User: The target is a methyltransferase domain-containing protein from Fructilactobacillus sanfranciscensis, possibly just one domain of it: MQLLDMGTGGGELLKKFNHPAKNTQVTEAWEPNIKLLKQTLAIEGVRVIENEHEADIPVADNSLDMITNSHAAFDAELVKQKLKQNGLFITQQVGALNNYSLSRYLDHNHQIAYPDNTLFNTVMTFEKLGFEIIYFAEYRPVMKFFDVGAIVYYASVIPWEFPDFSVENNLCELQNLAKIIHQFRSISTNEDRFIMIARKK
The starting binder is an antibody Fv: VH: QVQLVQSGAEVKKPGSSVKVSCKASGGGFKLYAIIWVRQAPGQGLEWMGRIRVFFDSTNYAQKFQGRVTITADKSTTTAYMELSSLRSEDTAVYYCARRLVFKSPKDNEDWGQGTLVTVSS VL: DIQMTQSPSTLSASVGDRVTITCRASQSVYSILAWYQQKPGKAPKLLIYKASYLESGVPSRFSGSGSGTEFTLTISSLQPDDFATYYCQQRDELPYTFGQGTKLEIK

Backbone model:
């Protein structure tokens, strides 16, 4: 069974699969993770693919039995092209509305970067491509920030939610958020999470 | 609406250097790769190198390794390409392009207008 | 470096014709191939990415196909605006090399 894990991070999910390394490939576009993977999974025989665009799947057509995807961008038509008949696509995603209230406060002209990244749109897209939808679910938990430093860190490492964020550009907003946190102990936003399992027919 | 604006044409002598700028608009600069491509008169397109802005990470074609330096300034949303030890065969139009690389299912791509660099004695 | 070879180098055609341009890679680039259109004095314009996906705003008369080492750009019914030079580019392995170009001329 040929397995590709898109956006594998440190490979933590793959270790739980215990799948033969010679039948396992991973993609990653995040440079610190690529360096880690070349020192770990690649030594074990897993093919580690550094891709320029995280939605790319640089493998032969109809070659994969399963594609797993944790929080990486994907192209549904490319997923279909690379899966064998009856192959599985399993994705867990951070959806379009993740932390929207915070992103909008930090940038009044904020537009949702990937507005189609929702459970509903994802399910409909794969159904139109002829996939069988085996499972889906969505969940919108509260995320709380207890100090402004946590906000600065989060916004600094998530460039796609906060594309123009910097302390210099957002000093006034950060000062206001600090006052709110001082007075009310925290501020809250909502995550946007979904999962889908689809089979190519 | 122009998203990438490059600096103007330059005339240079052999052995000198040129630094071409590429100013991006429309926000999200750190989400992009900035790519440099050149085209000599009557010739095809030649990929020179790129910078992934968020990582400040560069890659160069072997042909230009050691002569090209690509940089990006996040505060001015401007990328630069500097080519040193110029020769007459470096006469070309130099283009910048940008591609959105984070979390996008599509390859969003914009091109600058090009910068003619003429190398002559 | 991956070598990209286009054929033909020049193609003469009339408005309404169906034309095909071929691009061959020296090794597999899977489906990681783009097609560009360039008019004199202008920057290249992306037409097709990932071998077969139309870029936003590109007319449906353009199509791409192929995988591995051989790729085809097809224009189903030429329009006056389509007379230009066309380039393929592989994006699988750095440096992302271009083909030498195909000039499409009015007959």
């Amino acid at each position: 069974m040929q397995l590709l894990d898109m956006g594998t991070g440190g490979g933590e999910l793959l270790k739980k699969f215990n799948h033969p390394a010679k039948n396992t490939q991973v993609t990653e576009a995040w440079e610190p993770n690529i360096k880690l993977l070349k020192q770990t999974l690649a030594i074990e025989g897993v093919r580690v693919i550094e891709n320029e665009h995280e939605a790319d799947i640089p493998v032969a057509d109809n070659s994969l039995d399963m594609i797993t995807n944790s929080h990486a961008a994907f192209d549904a038509e490319l997923v279909k092209q690379k899966l064998k008949q009856n192959g599985l696509f399993i994705t867990q995603q951070v959806g379009a509305l993740n932390n929207y209230s915070l992103s909008r406060y930090l940038d009044h002209n904020h537009q949702i970067a990937y507005p189609d990244n929702t459970l509903f749109n994802t399910v409909m897209t794969f159904e139109k491509l002829g996939f069988e939808i085996i499972y889906f679910a969505e969940y919108r938990p509260v995320m709380k920030f207890f100090d402004v430093g946590a906000i600065v860190y989060y916004a600094s490492v998530i460039p796609w939610e906060f594309p123009d964020f910097s302390v210099e550009n957002n000093l006034c907003e950060l000062q206001n958020l600090a006052k709110i946190i001082h007075q009310f102990r925290s501020i809250s936003t909502n995550e946007d999470r979904f999962i889908m399992i689809a089979r190519k027919k | 609406q122009v998203q990438l604006v490059q600096s103007g044409a330059e005339v240079k002598k052999p052995g000198s250097s040129v630094k071409v700028s590429c100013k991006a608009s429309g926000g999200g600069f750190k989400l992009y790769a900035i790519i440099w491509v050149r085209q000599a008169p009557g010739q095809g397109l030649e990929w020179m190198g790129r910078i992934r802005v968020f990582f400040d990470s560069t890659n160069y074609a072997q042909k230009f390794q050691g002569r090209v330096t690509i940089t990006a300034d996040k505060s001015t949303t401007t990328a630069y390409m500097e080519l040193s030890s110029l020769r007459s065969e470096d006469t070309a139009v130099y283009y910048c392009a940008r591609r959105l690389v984070f979390k996008s299912p599509k390859d969003n791509e914009d091109w600058g207008q090009g910068t003619l660099v003429t190398v002559s004695s | 470096d991956i070598q990209m070879t286009q054929s033909p180098s020049t193609l003469s055609a009339s408005v309404g014709d169906r034309v095909t341009i071929t691009c061959r890679a020296s090794q597999s680039v899977y489906s990681i191939l783009a097609w560009y259109q360039q008019k004199p004095g202008k920057a290249p314009k992306l037409l097709i990415y990932k071998a077969s996906y139309l870029e936003s705003g590109v007319p449906s008369r353009f199509s791409g196909s192929g995988s591995g080492t051989e790729f085809t750009l097809t224009i189903s019914s030429l329009q006056p605006d389509d007379f230009a030079t066309y380039y393929c580019q592989q994006r699988d392995e750095l440096p992302y090399t271009f083909g030498q170009g195909t000039k499409l001329e009015i007959k």
Where does it sit?

Expert: Across a surface made largely of loops, with acidic residues such as Glu31, Glu52 and Asp75 beside hydrophobic patches at Trp30, Pro58 and Pro159. H: and L: mark the binder's heavy and light chains, each numbered sequentially, and residues without a prefix are the target's. All structures and outcomes here are computed, not measured, so real binding may differ.

User: Is binding preserved in the L:p.Tyr96Asn variant?

Expert: Yes, it's predicted to be essentially preserved. In CDR-L3, L:Tyr96 lies against Glu52 and hydrogen-bonds to it, while the shorter asparagine only grazes it. That bond seems dispensable. The starting sequence remains the working design.

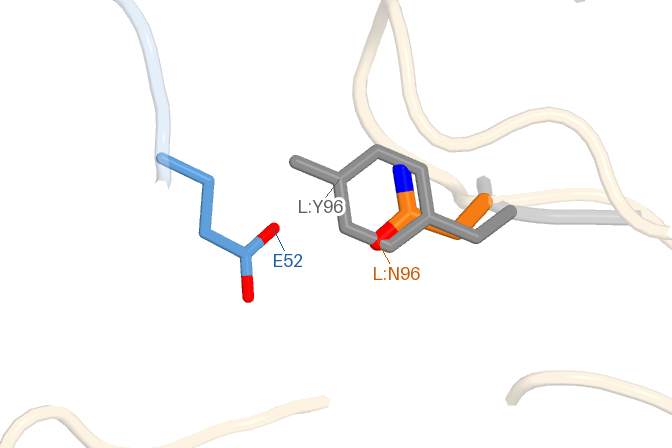
L:p.Tyr96Asn beside Glu52, with the old side chain gray, the new one orange and target residues blue. Here and below, any dashes link polar atoms that lie close in one sampled model; the text follows the consensus of the predictions, so the two can differ.

User: Give me a call on H:p.Phe54Leu + H:p.Phe55Gln + H:p.Ser57Ala: keep, cut, or indifferent?

Expert: Cut; predicted binding worsens. In CDR-H2, H:Phe54 rests on Trp30 and Pro159, H:Phe55 covers Trp30, Glu31 and Pro32, and H:Ser57 hydrogen-bonds to Glu31. The variant can't be placed reliably. Losing aromatic surface may matter, but no single substitution can be blamed.

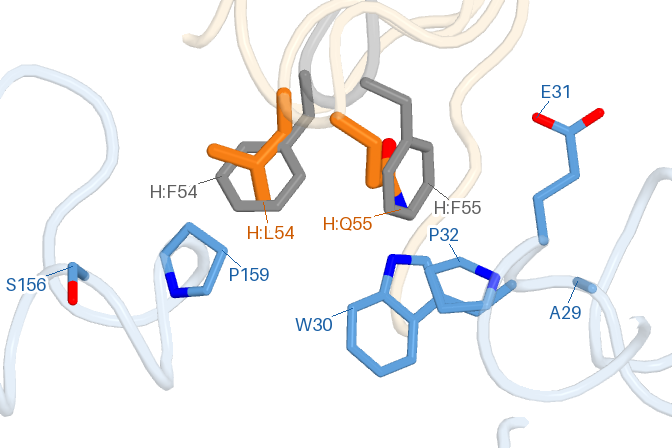
H:p.Phe54Leu and H:p.Phe55Gln near Trp30, Glu31, Pro32 and Pro159.

User: With H:p.Gly28Tyr, is binding tightened or loosened?

Expert: Loosened, by the look of the prediction, so it's dropped. The backbone of H:Gly28, in CDR-H1, hydrogen-bonds to Asp164. With tyrosine the binding mode is uncertain; perhaps this spot needs glycine's small size or flexibility.

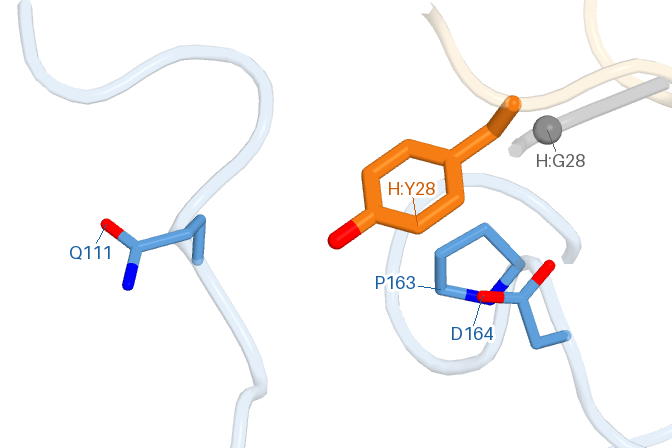
H:p.Gly28Tyr near Pro163 and Asp164.

User: Should I expect H:p.Leu31Lys + L:p.Tyr30Ala + L:p.Tyr53Arg to leave binding intact, or change it?

Expert: Expect a change for the worse, so the working design stands. H:Leu31 nestles against Pro159, Trp160 and Pro163, L:Tyr30 against Pro58 and Val59, and L:Tyr53 bonds to the backbone of Glu77 and Leu78. No dependable arrangement emerges for the variant. Disturbing two hydrophobic patches could be costly, though the three effects can't be separated.

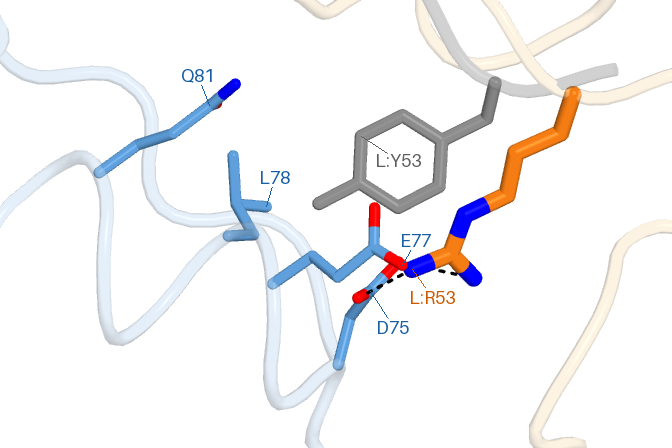
L:p.Tyr53Arg near Asp75, Glu77 and Leu78.

User: Does binding survive L:p.Tyr96Ser?

Expert: It's predicted to be preserved and greatly improved, making this the working design. Serine gives up tyrosine's hold on Glu52 and has no lasting contact of its own. L:Leu94 now meets Glu52 and L:Tyr53 bonds to Asp75, while salt bridges from H:Arg52 to Glu50 and H:Arg99 to Glu52 disappear. A side chain smaller than asparagine may let the loops resettle, but the contacts don't explain so large a gain.

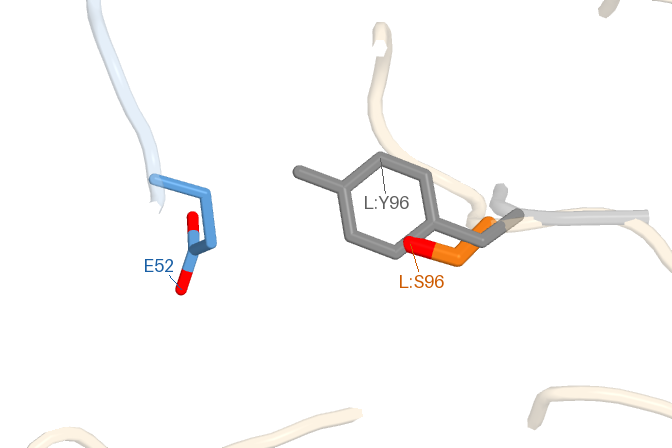
L:p.Tyr96Ser beside Glu52.

User: Keep, cut, or indifferent on L:p.Asp92Leu?

Expert: Keep; predicted binding improves. In CDR-L3, L:Asp92 only brushes Pro58, whereas leucine settles against it. A nonpolar side chain probably suits the proline ring better than a carboxylate does.

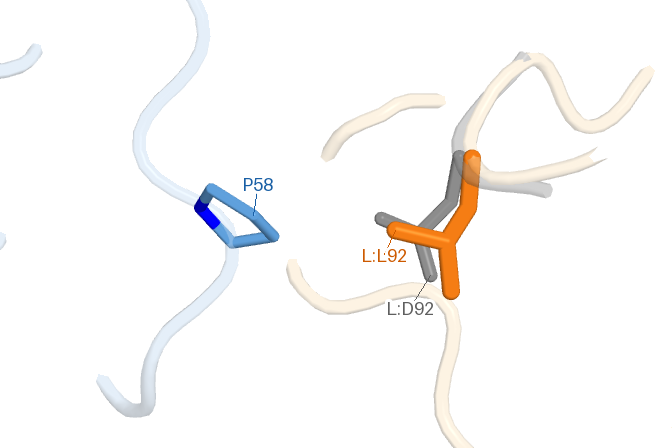
L:p.Asp92Leu beside Pro58.

User: Does H:p.Arg52Thr tighten or loosen binding?

Expert: It loosens it sharply in the prediction, so arginine stays. H:Arg52 forms a salt bridge with Glu31 and hydrogen-bonds to the backbone of Ala29, Asn51 and Glu52. Short, neutral threonine keeps none of this. H:Phe54 also loses Trp30, and H:Phe55 loses Glu31 and Pro32, suggesting that the arginine anchors CDR-H2.

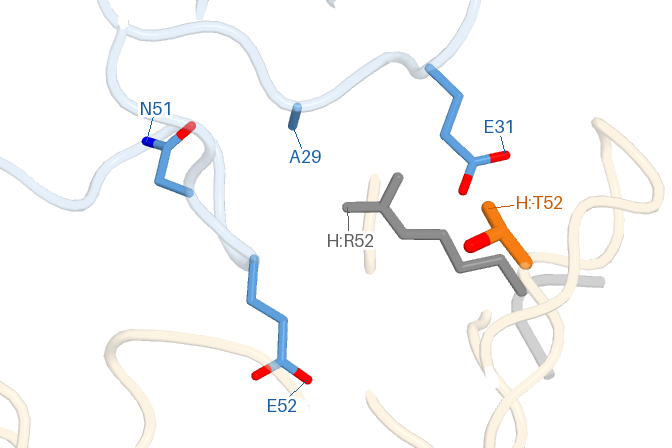
H:p.Arg52Thr among Ala29, Glu31, Asn51 and Glu52.

User: Should L:p.Tyr30Leu leave binding intact, or change it?

Expert: Change it, much for the worse by prediction, and it's discarded. In CDR-L1, L:Tyr30 now spans Pro58, Val59 and Ala60 and hydrogen-bonds to Arg47. Leucine retains only Pro58 and Val59, and L:Tyr53 lets go of Asp75. Hydrophobicity apparently can't replace the ring's reach.

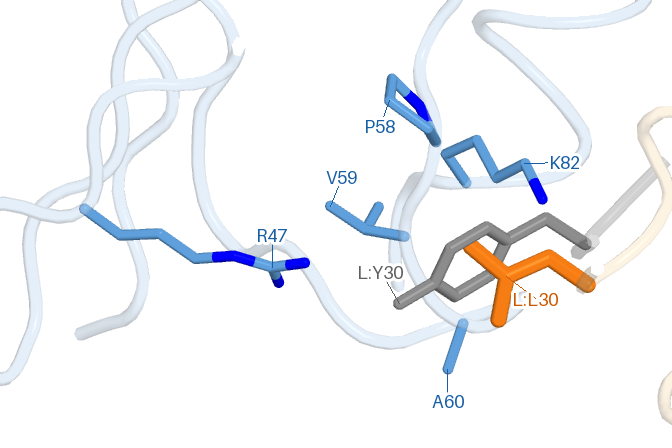
L:p.Tyr30Leu near Arg47, Pro58, Val59 and Ala60.

User: Is binding preserved with H:p.Lys103Arg?

Expert: Yes, essentially preserved in the prediction, and lysine stays. Either residue at this CDR-H3 position bonds to Glu54 through its own backbone, bonds to the backbone of His71, and leans on Trp160. Both long, positive side chains seem to fit, although L:Leu92 slips off Pro58 with arginine.

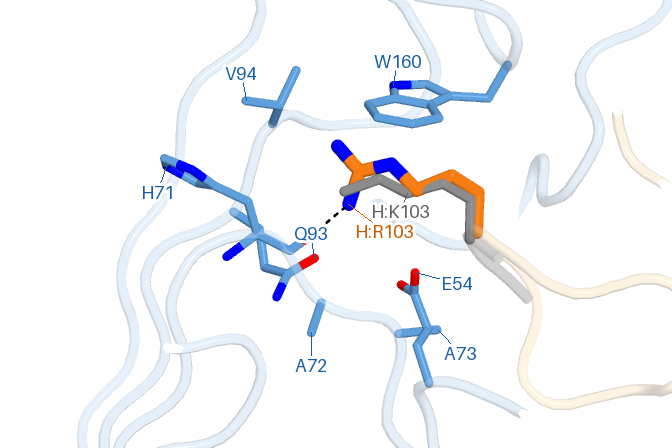
H:p.Lys103Arg near Glu54, His71 and Trp160.

User: What's the call on L:p.Tyr30Val?

Expert: Cut; predicted binding worsens, though less than with leucine. Valine likewise holds Pro58 and Val59 but misses Ala60 and Arg47, again suggesting too little reach. The contacts don't show why it costs less.

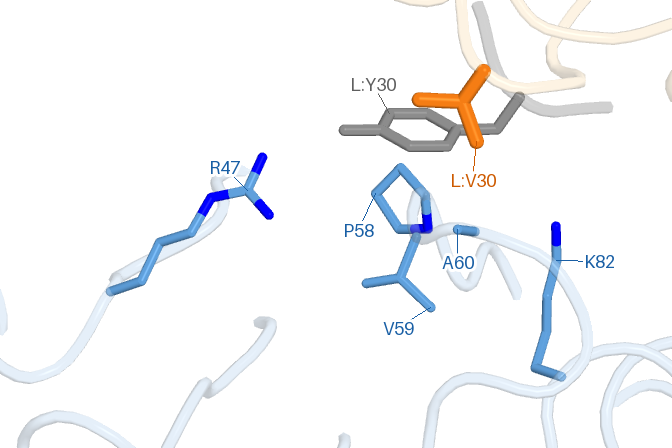
L:p.Tyr30Val near Arg47, Pro58, Val59 and Ala60.

User: Tightened or loosened with H:p.Ser57Lys?

Expert: Seemingly neither, by prediction, so serine stays. Its hydrogen bond to Glu31 gives way to lysine lying alongside that residue. No salt bridge forms, which may be why the added charge brings nothing.

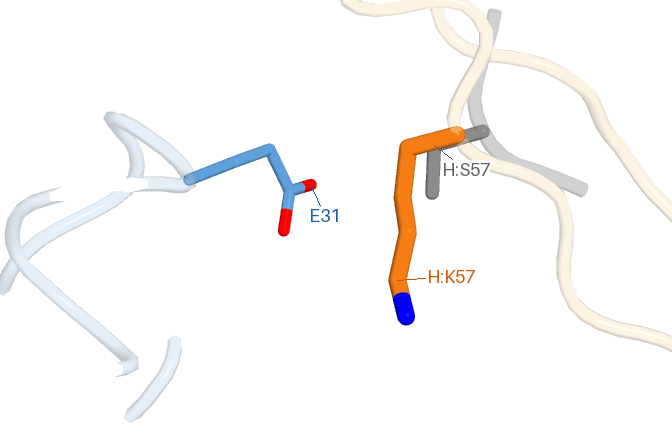
H:p.Ser57Lys beside Glu31.

User: Should I expect L:p.Tyr53Arg by itself to change binding?

Expert: Yes, expect a change for the better; it joins the working design. In CDR-L2, tyrosine touches Asp75 and Glu77 and hydrogen-bonds to Asp75 and the Leu78 backbone. Arginine loses the Leu78 bond but forms salt bridges with both acids, so charge pairing is the likely benefit. Its earlier showing may reflect the accompanying substitutions or the different background.

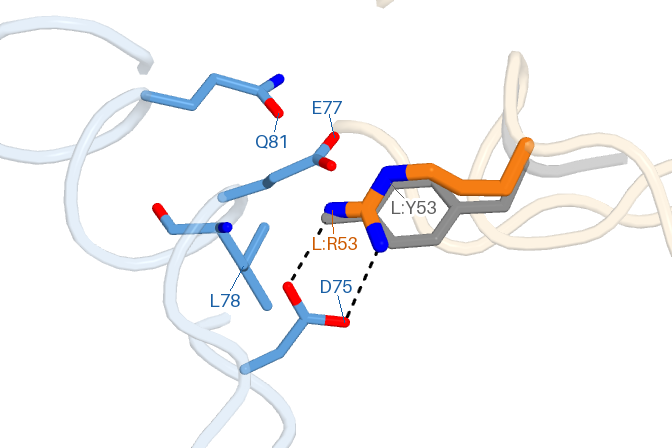
L:p.Tyr53Arg near Asp75, Glu77 and Leu78.

User: Is binding preserved in the L:p.Tyr30Ser variant?

Expert: No, it's predicted to be greatly reduced, and tyrosine stays. Serine keeps Pro58 and finds a hydrogen bond to Lys82, but abandons Val59 and Ala60. The backbone bond from H:Leu100 to His53 goes too. A new polar contact apparently can't make up for the ring's coverage.

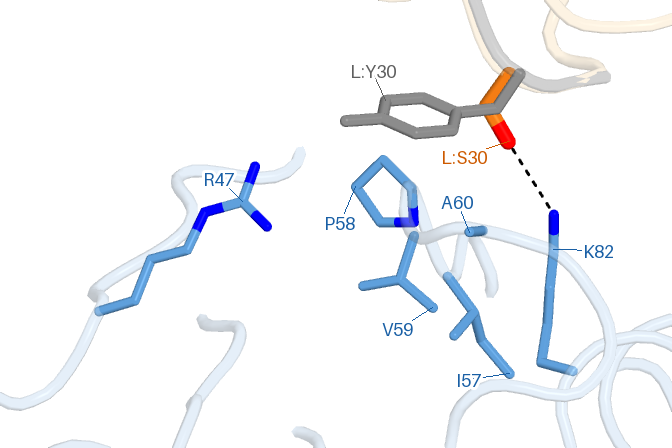
L:p.Tyr30Ser near Pro58, Val59, Ala60 and Lys82.

User: Give me a call on H:p.Lys30Tyr + H:p.Phe54His + H:p.Ser104Gln.

Expert: Cut; predicted binding worsens greatly. H:Lys30 touches Pro163 and bonds to the Phe165 backbone, H:Phe54 lies against Trp30, Ser156 and Pro159, and H:Ser104 meets Tyr114 while its backbone bonds to His53. All three heavy-chain CDRs change at once, and the modelled complex is too uncertain to show which contacts fail.

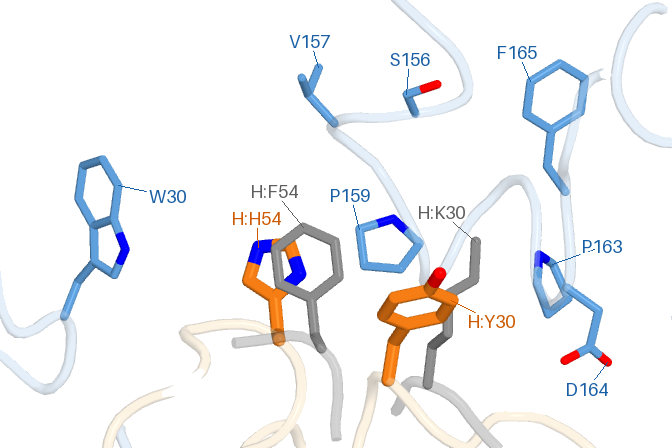
H:p.Lys30Tyr and H:p.Phe54His near Trp30, Pro159, Pro163 and Phe165.

User: With H:p.Leu31Ile + H:p.Ser104Thr + L:p.Arg91Lys, is binding tightened or loosened?

Expert: Tightened, going by the prediction, and all three carry forward. H:Ile31 keeps Pro159 and Pro163 but leaves Trp160. H:Thr104 reproduces serine's contacts with His53 and Tyr114, and L:Lys91 skims Glu52 where arginine had no stable partner. H:Arg52 also regains bonds to the backbone of Asn51 and Glu52. These conservative changes may refine the fit, but none can be credited alone.

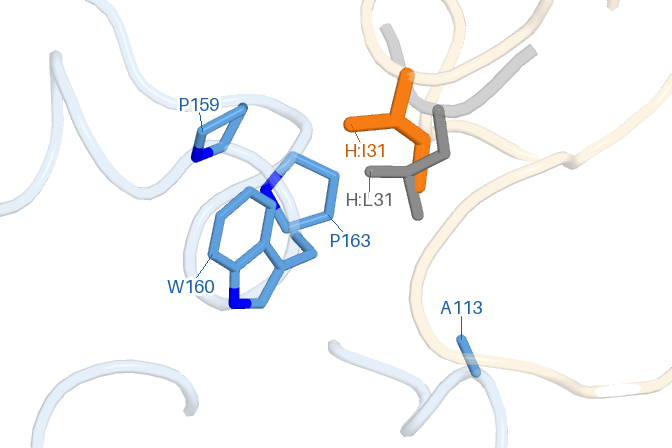
H:p.Leu31Ile near Pro159, Trp160 and Pro163.

User: Will H:p.Lys30Phe leave binding intact, or change it?

Expert: It's expected to change it for the worse, so lysine stays. H:Lys30 runs along Pro159 and Pro163 and hydrogen-bonds to the Phe165 backbone. Phenylalanine retains only Pro159. The position seems to favor a flexible chain with a tip that can donate a hydrogen bond.

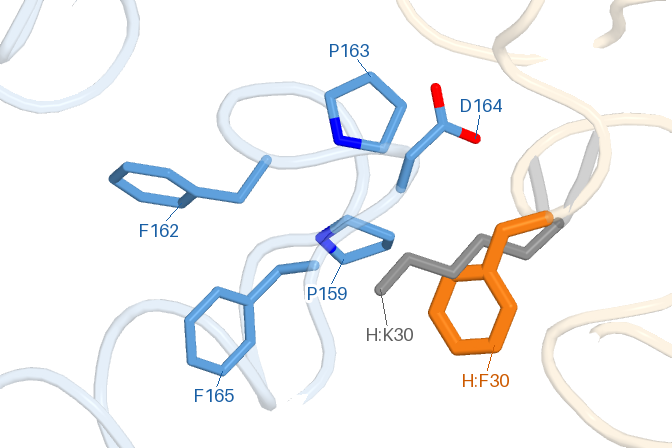
H:p.Lys30Phe near Pro159, Pro163 and Phe165.

User: Is binding preserved with H:p.Gly28Pro?

Expert: No, it's predicted to be reduced, and glycine stays. Proline touches Pro163 but loses the backbone bond to Asp164, while H:Lys30 and H:Ile31 come away from Pro163. Proline is rigid and has no backbone NH, but since tyrosine also fares worse, the loop may depend on glycine's compactness or freedom.

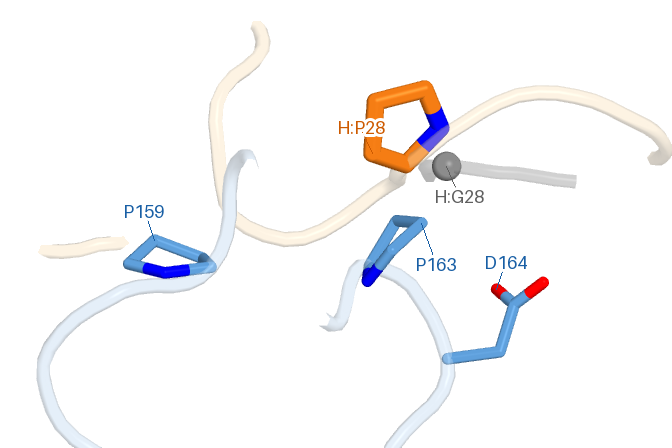
H:p.Gly28Pro near Pro159, Pro163 and Asp164.

User: Which design comes out best overall?

Expert: The one carrying H:p.Leu31Ile + H:p.Ser104Thr + L:p.Tyr53Arg + L:p.Arg91Lys + L:p.Asp92Leu + L:p.Tyr96Ser. It's predicted to bind far better than the start, with a confidently modelled interface.
Its sequence is: VH: QVQLVQSGAEVKKPGSSVKVSCKASGGGFKIYAIIWVRQAPGQGLEWMGRIRVFFDSTNYAQKFQGRVTITADKSTTTAYMELSSLRSEDTAVYYCARRLVFKTPKDNEDWGQGTLVTVSS VL: DIQMTQSPSTLSASVGDRVTITCRASQSVYSILAWYQQKPGKAPKLLIYKASRLESGVPSRFSGSGSGTEFTLTISSLQPDDFATYYCQQKLELPSTFGQGTKLEIK

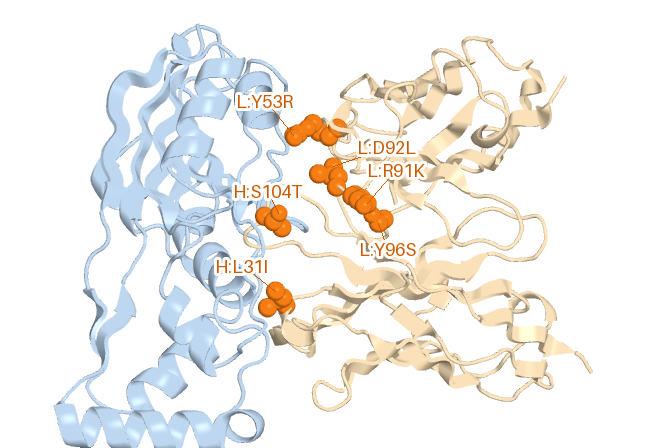
The whole final complex, with the target pale blue, the binder pale orange and side chains that differ from the start as orange spheres.

User: What does this target want from a binder?

Expert: The predictions favor positive charge where it can pair directly with acids: H:Arg52 at Glu31 and Glu52, and L:Arg53 at Asp75. They favor broad aromatic coverage from L:Tyr30 along Pro58 to Ala60, and probably from H:Phe54 and H:Phe55 around Trp30, though those change only in combinations. Around Pro159 to Phe165, they favor H:Gly28, H:Lys30 and an aliphatic residue such as H:Ile31. CDR-H3 holds His53 and Glu54 largely through its backbone, and tolerates arginine in place of H:Lys103.

In CDR-L3, they favor a small L:Ser96 and a nonpolar L:Leu92, although the leucine's contact with Pro58 doesn't persist in the final model. They argue against shrinking L:Tyr30 or H:Arg52, replacing H:Gly28, or making H:Lys30 aromatic.